Biochemist: What is the target, and what is the starting binder?

The target, the phosphocarrier protein HPr from Actinomycetes: MAERRVKVGSSVGLHARPANLFCSAAKQQPAKVTIGTADGERGPVDAASILSVMGLGVRSGEEVVLTSSDDADGETAVATLADLLVRDLDSAPA

The starting nanobody, numbered sequentially along its chain: QVQLVESGGGLVQAGGSLRLSCAASGATGPFNVMTWFRQAPGKEREFVAAVFEDPSITTYLPSVKGRFTISRDNAKNTVYLQMSSLKPEDTAVYYCGGELSSGGNKYGSDVYWGQGTQVTVSS

Predicted starting complex, target first:
């Protein structure tokens, strides 16, 4: 299984706007990705499902695990989504 | 036209049980996920539980895990929430949510909400 562990960089966690951006990106990946909290308490859920991703209640700085198929498509998918999650997607600070 | 209609809410004493139902109509296929959210007065809408097309795959808000059980009946296109050991803090309007693909899995998803059903837990 392709797997990436990443701490969420969004200042508000994975809610509302950051969740929409993440889920939209997940729908564009070449392979299906699941996301869950690293402690295993929540998820895994389909990364493309906005209702499920919001339902994880992931907070800023919380570590999540992205998982996909064990092939080039899966590796690309988890890497792309992990890079997105480390950013502060809801940041508008100057 | 997709409609979600919740039922089964009501007034119950603490420690009691209720079973919520949410019937879906007008959908052209099964929902990718069906959910329950709740909203208490003056608070934000809070995730409670979700069940996927594979009904063995479920997730729960930690504070309700072990007390609430989500399930779905694909033949009836209906999702249920069995609530047990109810507490006054469970008092809220419970909303059913459903997610469909917008004409295919390659595009955005359509999210539908029901009108909500009131659950009141007295102490």
């Amino acid at each position: 299984m392709a797997e990436r562990r990443v701490k969420v960089g969004s200042s508000v966690g994975l809610h509302a706007r950051p969740a929409n951006l993440f889920c939209s990106a997940a729908k564009q990946q070449p392979a299906k990705v699941t996301i869950g909290t690293a402690d295993g308490e929540r998820g895994p859920v389909d990364a493309a499902s906005i209702l499920s991703v919001m339902g994880l209640g992931v907070r800023s700085g919380e570590e999540v695990v992205l998982t996909s198929s064990d092939d080039a498509d899966g590796e690309t998918a988890v890497a792309t989504l992990a890079d997105l999650l480390v950013r502060d997607l809801d940041s508008a600070p100057a | 036209q997709v409609q979600l209609v919740e039922s089964g809410g009501g007034l119950v004493q603490a420690g009691g049980s209720l079973r919520l139902s949410c019937a879906a109509s007008g959908a052209t296929g099964p929902f990718n996920v069906m959910t329950w959210f709740r909203q208490a007065p003056g608070k934000e809408r809070e995730f409670v539980a979700a069940v996927f097309e594979d009904p063995s795959i479920t997730t729960y808000l930690p504070s309700v895990k072990g007390r609430f059980t989500i399930s779905r009946d694909n033949a009836k296109n209906t999702v249920y929430l069995q609530m047990s050991s109810l507490k006054p803090e469970d008092t809220a309007v419970y909303y059913c949510g459903g997610e469909l693909s917008s004409g295919g899995n390659k595009y955005g998803s359509d999210v539908y909400w029901g009108q909500g059903t009131q659950v009141t837990v007295s102490s």

Structural biologist: All structures and outcomes here are computed, so they are plausible but untested. The nanobody's V33, T35, V111 and W113 surround the target's helical L51. Binder E99, in CDR3, hydrogen-bonds to target S49 and the backbone of I50 and L51. Binder F52 lies against V45 and S52, F47 rests on G55, and S109 hydrogen-bonds to K27.

Biochemist: Each mutant is compared with the best design so far, the parent sequence. Does the binder replacement G98N reduce the predicted hold?

Structural biologist: No, the predicted hold becomes firmer, and this mutant becomes the parent. Either residue at this CDR3 position only grazes target L51, but the pose shifts: binder F37 reaches L51, F52 meets G55, and T59 hydrogen-bonds to G55's backbone. The benefit seems indirect.

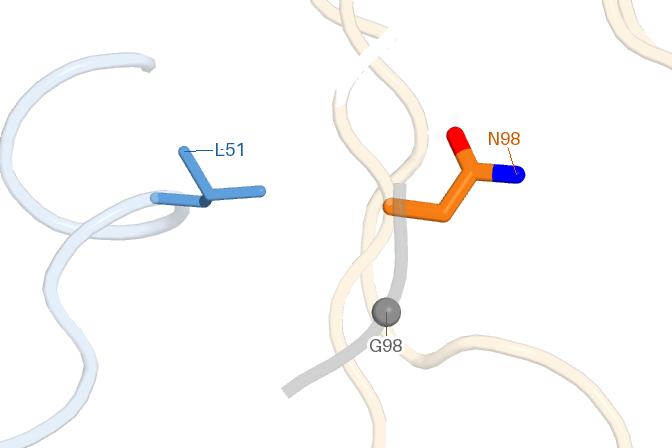
G98N near target L51, with the old side chain gray, the new one orange and target residues blue. Only one of the repeated predictions is pictured each time, with dashes for its possible hydrogen bonds; the text goes by what most predictions agree on, which may be fewer bonds.

Biochemist: Do N32Y, T59I, Y107N and S109M together compromise predicted binding?

Structural biologist: No, they bring a large predicted improvement, and all carry forward. In CDR1, N32 only brushed target S52, whereas Y32 lies against D46 and S49 and hydrogen-bonds to D46's backbone. In CDR3, N107 keeps the contact with K27 and adds a bond to Q29's backbone, while the longer M109 covers D46, A48 and S49. I59, in CDR2, gives up threonine's bond to G55. No single replacement can take the credit.

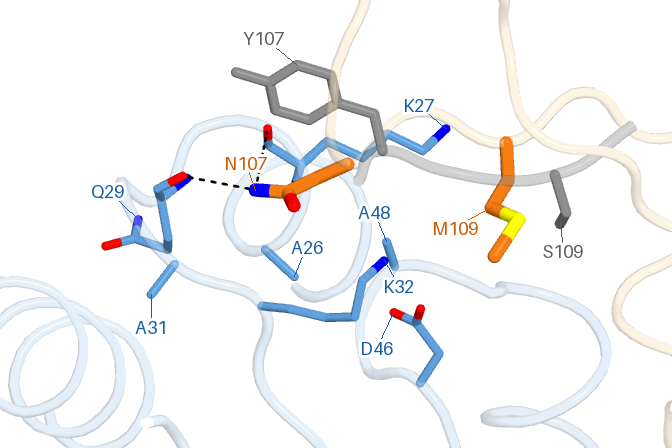
Y107N and S109M with target K27, Q29, D46 and A48.

Biochemist: Is the V33F, K106R, G108P mutant predicted to bind more strongly or more weakly?

Structural biologist: Much more weakly, with no reliable pose. In the parent, V33 skims target S49 and S52, K106 bonds to P30's backbone, and G108 has no lasting contact. The ring may crowd the interface, or proline may distort CDR3.

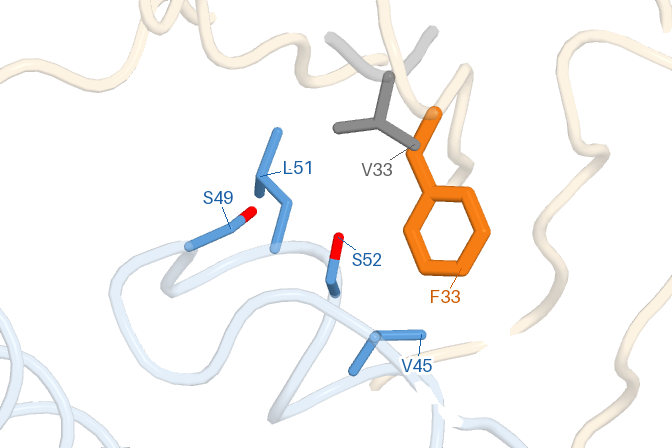
V33F with target V45, S49, L51 and S52.

Biochemist: Do V33S, T35W, E99S and N107W loosen the modelled hold?

Structural biologist: Yes, the modelled hold falls sharply, and the binder has no clear placement. Serine is probably too short for E99's hydrogen bonds, and tryptophans replace the compact residues against target L51 and K27. The effects can't be separated.

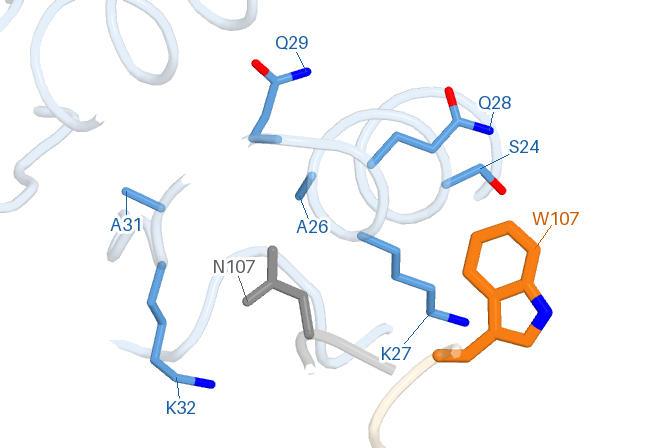
N107W laid onto the parent's pose, near target A26, K27, Q29 and K32.

Biochemist: Does Y32M compromise expected binding?

Structural biologist: Yes, severely: the prediction no longer settles on a pose. Methionine offers neither the flat ring that covers target D46 and S49 nor a hydroxyl for D46's backbone.

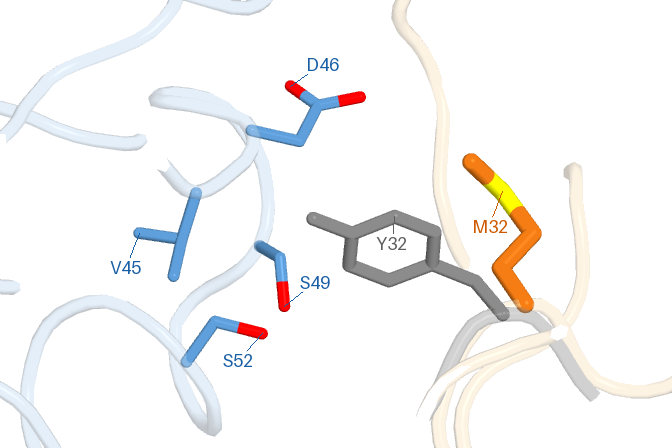
Y32M with target V45, D46, S49 and S52.

Biochemist: Is the F52A, G97W, E99G mutant stronger or weaker in the predictions?

Structural biologist: Far weaker, with its placement uncertain. It removes the ring against target V45 and S52, strips away the glutamate's bonds, and adds bulk beside L51. Any of these could be responsible.

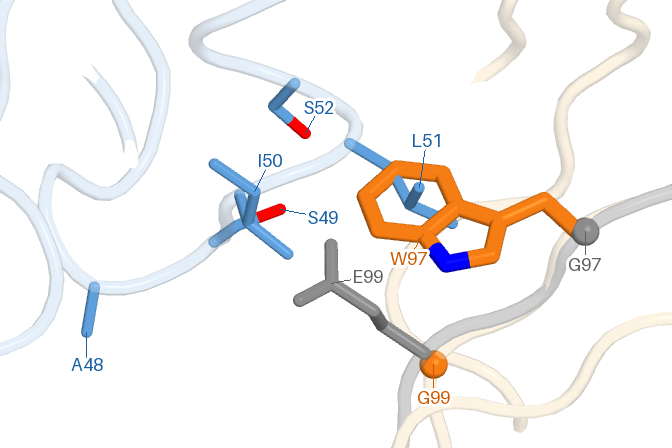
E99G and G97W laid onto the parent's pose, near target S49, I50 and L51.

Biochemist: Does V33H reduce the predicted grip?

Structural biologist: Yes, the predicted grip drops steeply, and no dependable pose emerges. Valine only skims target S49 and S52, so I infer that the larger, polar ring fits poorly here, close to the hydrophobic L51.

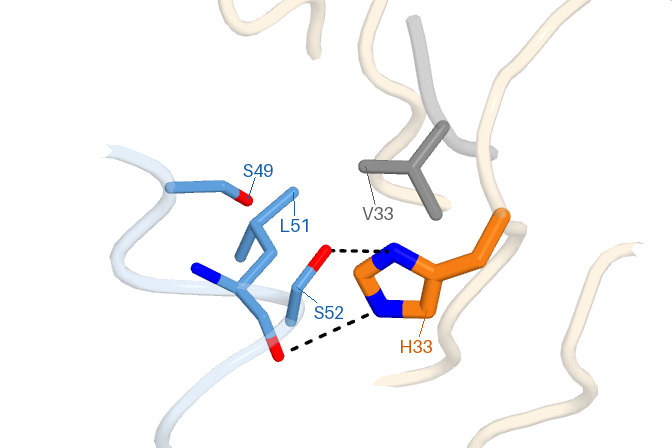
V33H with target S49, L51 and S52.

Biochemist: Does F52G compromise computed binding?

Structural biologist: Yes, badly, and the computed pose becomes unreliable. Glycine leaves no side chain to cover target V45 and S52, suggesting that this CDR2 ring supplies important packing.

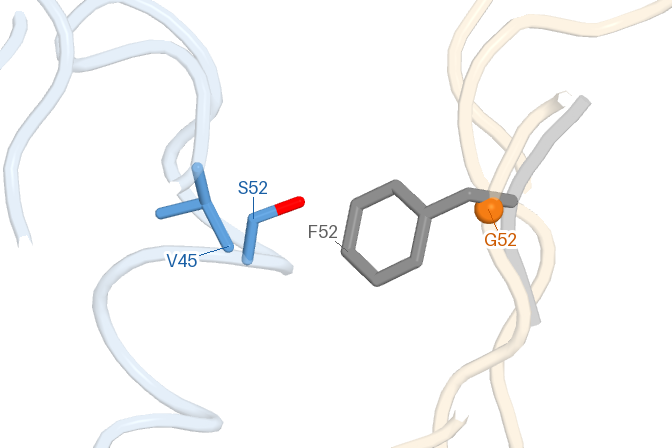
F52G laid onto the parent's pose, beside target V45 and S52.

Biochemist: Is I59V expected to be a stronger or weaker binder?

Structural biologist: Weaker, by prediction. Isoleucine lightly touches target V45, G55 and L56, while the shorter valine only grazes G55. Even that light coverage appears useful.

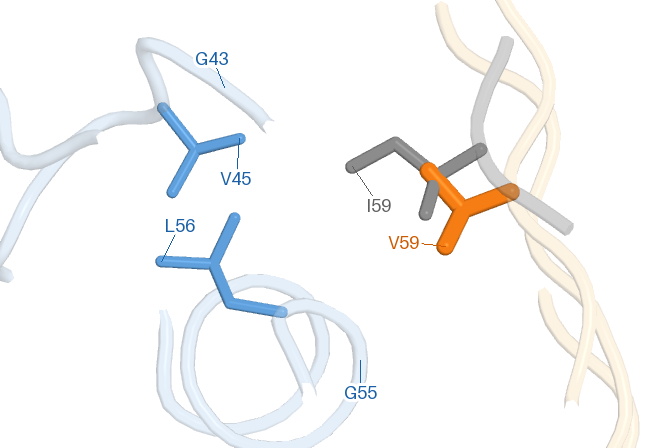
I59V with target G43, V45, G55 and L56.

Biochemist: Does N107G lessen the modelled hold?

Structural biologist: Yes, the modelled hold is reduced. Asparagine leans on target K27 and bonds to Q29's backbone, whereas glycine keeps no stable contact.

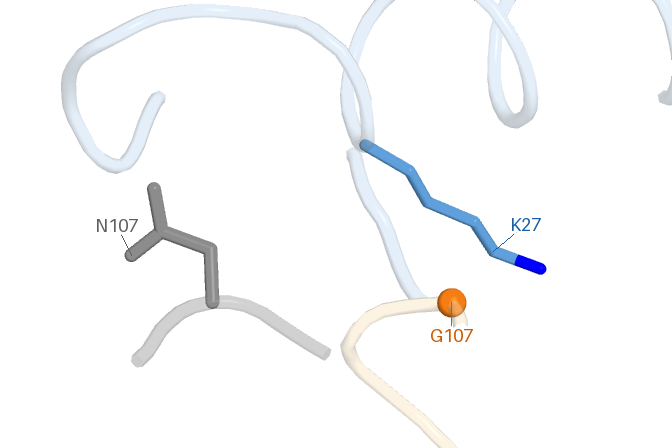
N107G near target K27, with the old binder laid onto the new pose.

Biochemist: Does G97V compromise predicted binding?

Structural biologist: Yes, the predicted loss is large. Valine presses on target L51, which glycine only brushed, and binder V33 gains contact too, but framework W113 loses it. The added bulk may upset the fit around that leucine.

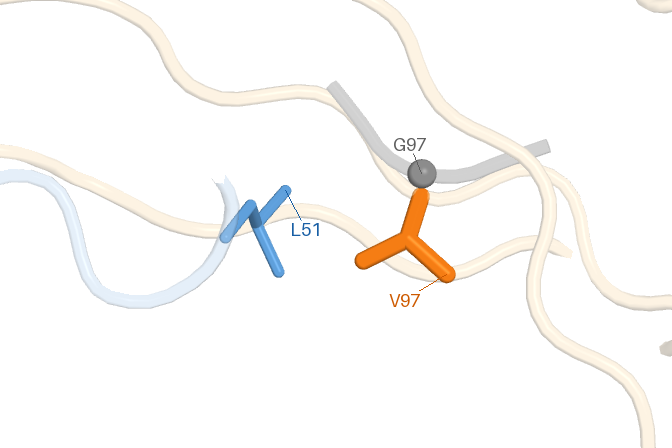
G97V beside target L51.

Biochemist: Is F52W stronger or weaker as modelled?

Structural biologist: Neither; it is modelled about on par, so the parent stays. Tryptophan still covers target V45 and S52 and adds a hydrogen bond to S52, while binder I59 reaches R42. Aromatic coverage seems to matter more than the extra bond.

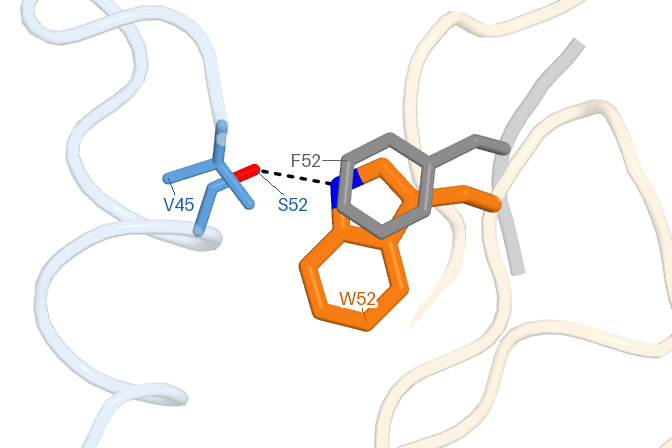
F52W with target V45 and S52.

Biochemist: Does N107F reduce the expected hold?

Structural biologist: No, the expected hold is about the same, and the parent keeps asparagine. The ring trades contacts with target K27 and Q29 for packing on P30, A31 and K32, which apparently compensates.

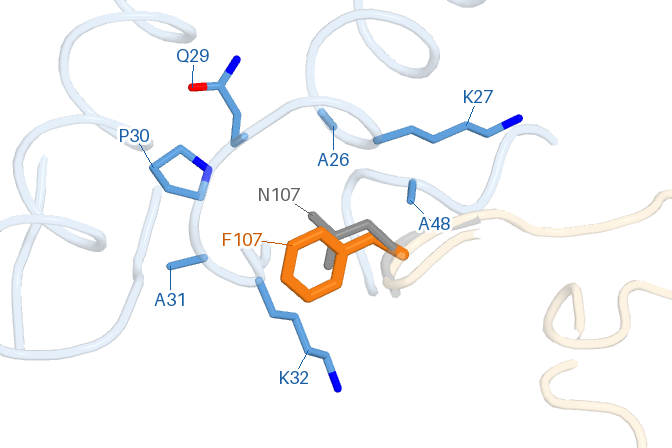
N107F with target K27, Q29, P30, A31 and K32.

Biochemist: Does Y32F compromise modelled binding?

Structural biologist: Yes, modelled binding suffers greatly. The ring still lies against target D46 and S49, but the bond to D46's backbone disappears, and binder F52 loses V45. Only the hydroxyl is removed, which points to that bond as an anchor.

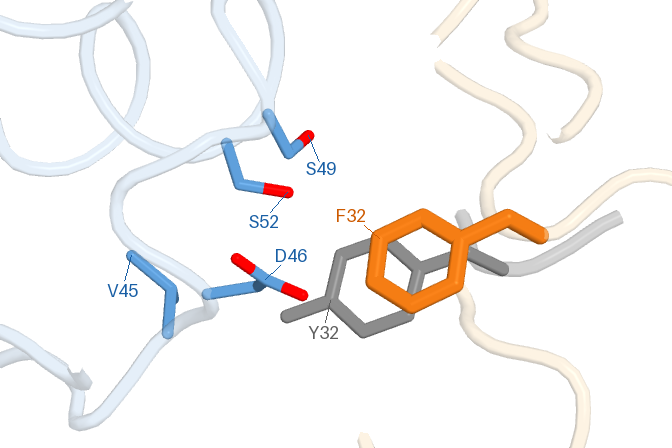
Y32F with target V45, D46, S49 and S52.

Biochemist: Is Y32V predicted to be stronger or weaker?

Structural biologist: Much weaker. Valine makes no lasting target contact, and is presumably too short to reach D46 and S49 as tyrosine does.

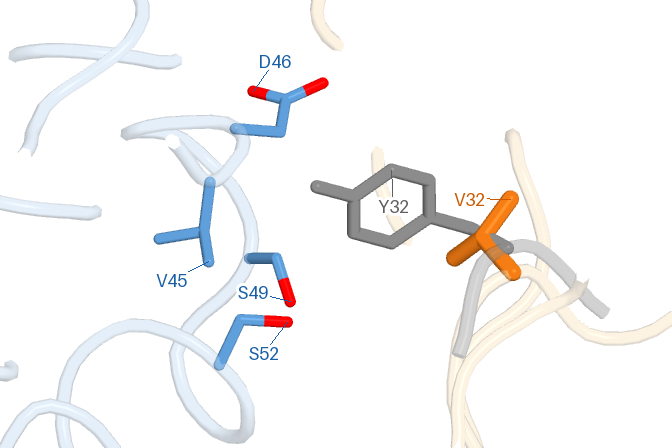
Y32V with target V45, D46, S49 and S52.

Biochemist: Do Y32F, N107Y and M109S reduce the computed hold?

Structural biologist: Yes, the computed hold is far weaker, without a trustworthy pose. The hydroxyl at 32, the amide that bonds to target Q29, and the methionine over D46, A48 and S49 all go. Y32F is very costly alone, so the others' share is unclear.

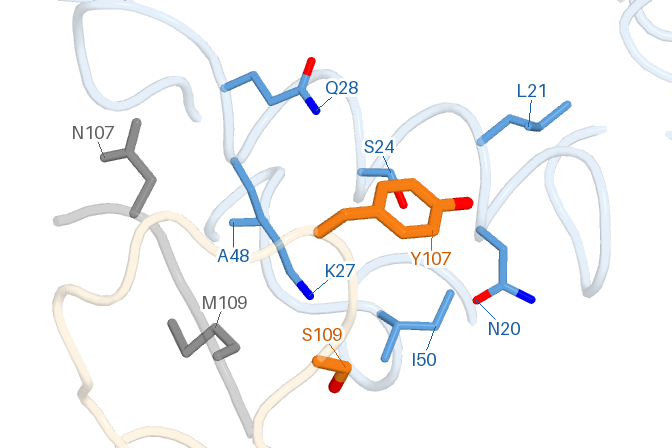
N107Y and M109S laid onto the parent's pose, near target S24, K27, A48 and I50.

Biochemist: Does T35D compromise expected binding?

Structural biologist: Yes, expected binding falls drastically, and no convincing pose remains. This CDR1 threonine sits against target L51, and burying a charge beside leucine is probably expensive.

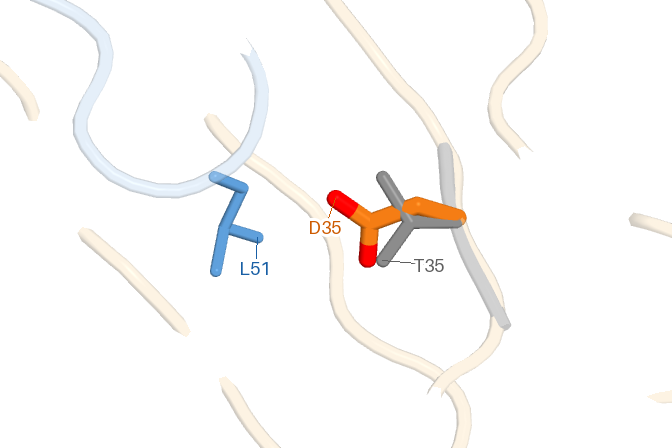
T35D laid onto the parent's pose, beside target L51.

Biochemist: Is the Y32V, E99L, N107I mutant stronger or weaker by prediction?

Structural biologist: Far weaker, with no settled placement. These hydrophobic side chains cannot supply the parent's hydrogen bonds to target D46, the S49 to L51 stretch, or Q29. Y32V by itself could account for the drop.

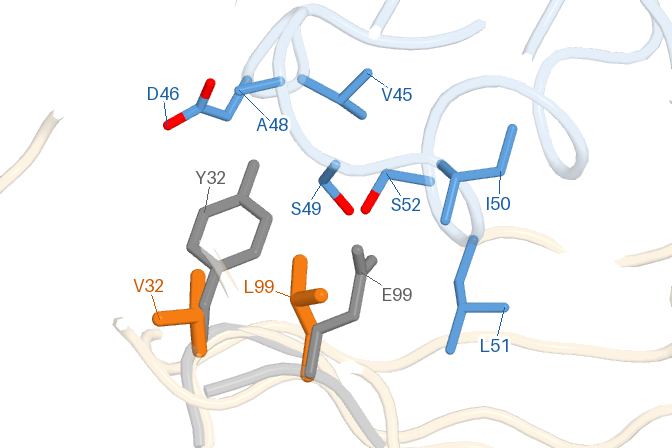
E99L and Y32V laid onto the parent's pose, near target D46, S49, I50 and L51.

Biochemist: Do G103P, K106L and V111L reduce the predicted hold?

Structural biologist: No, the predicted hold becomes firmer, and all are kept. Where K106 bonded to target P30's backbone, L106 lies along P30, A31 and K32, bonding to K32 through its own backbone. Binder N107 gains backbone partners in A26 and A31, and packs against K32. L111 stays on L51. Position 103 has no steady contact either way, though proline may stiffen CDR3. The contributions aren't isolated.

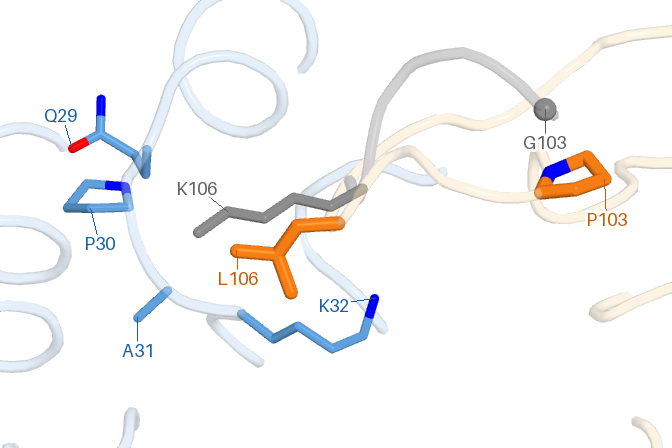
K106L and G103P with target Q29, P30, A31 and K32.

Biochemist: Which design comes out best overall?

Structural biologist: That last mutant, predicted to be far better than the start, with a confidently modelled interface.

Its sequence: QVQLVESGGGLVQAGGSLRLSCAASGATGPFYVMTWFRQAPGKEREFVAAVFEDPSITIYLPSVKGRFTISRDNAKNTVYLQMSSLKPEDTAVYYCGNELSSPGNLNGMDLYWGQGTQVTVSS

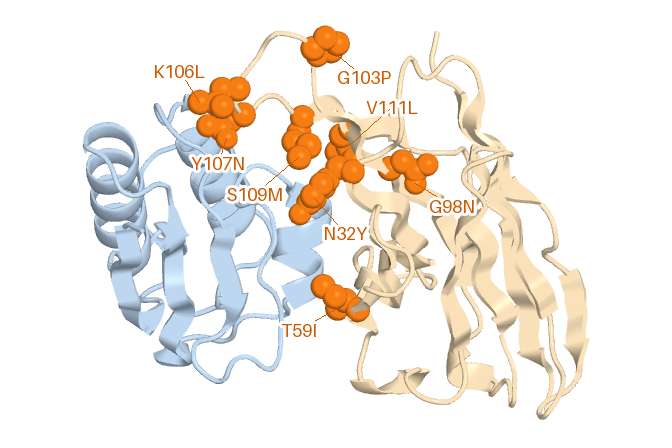
The final complex, with the target pale blue, the binder pale orange and side chains that differ from the start as orange spheres.

Biochemist: What does this target want from a binder?

Structural biologist: The predictions favor a snug, largely nonpolar pocket for target L51, lined by binder V33, T35, F37, L111 and W113, with F47 on G55 nearby. Around it, they favor tyrosine at 32 for its bond to D46, an aromatic ring at 52 over V45 and S52, and isoleucine over valine at 59. Binder E99 caps the exposed backbone at I50 and L51, and M109 covers D46, A48 and S49, though neither is changed alone. Against the target's A26 to K32 stretch, the best design uses leucine at 106 and asparagine at 107, where phenylalanine also serves in the earlier parent.

The predictions argue against losing the hydroxyl at 32, putting glycine at 52 or 107, enlarging G97, or placing histidine at 33 or aspartate at 35.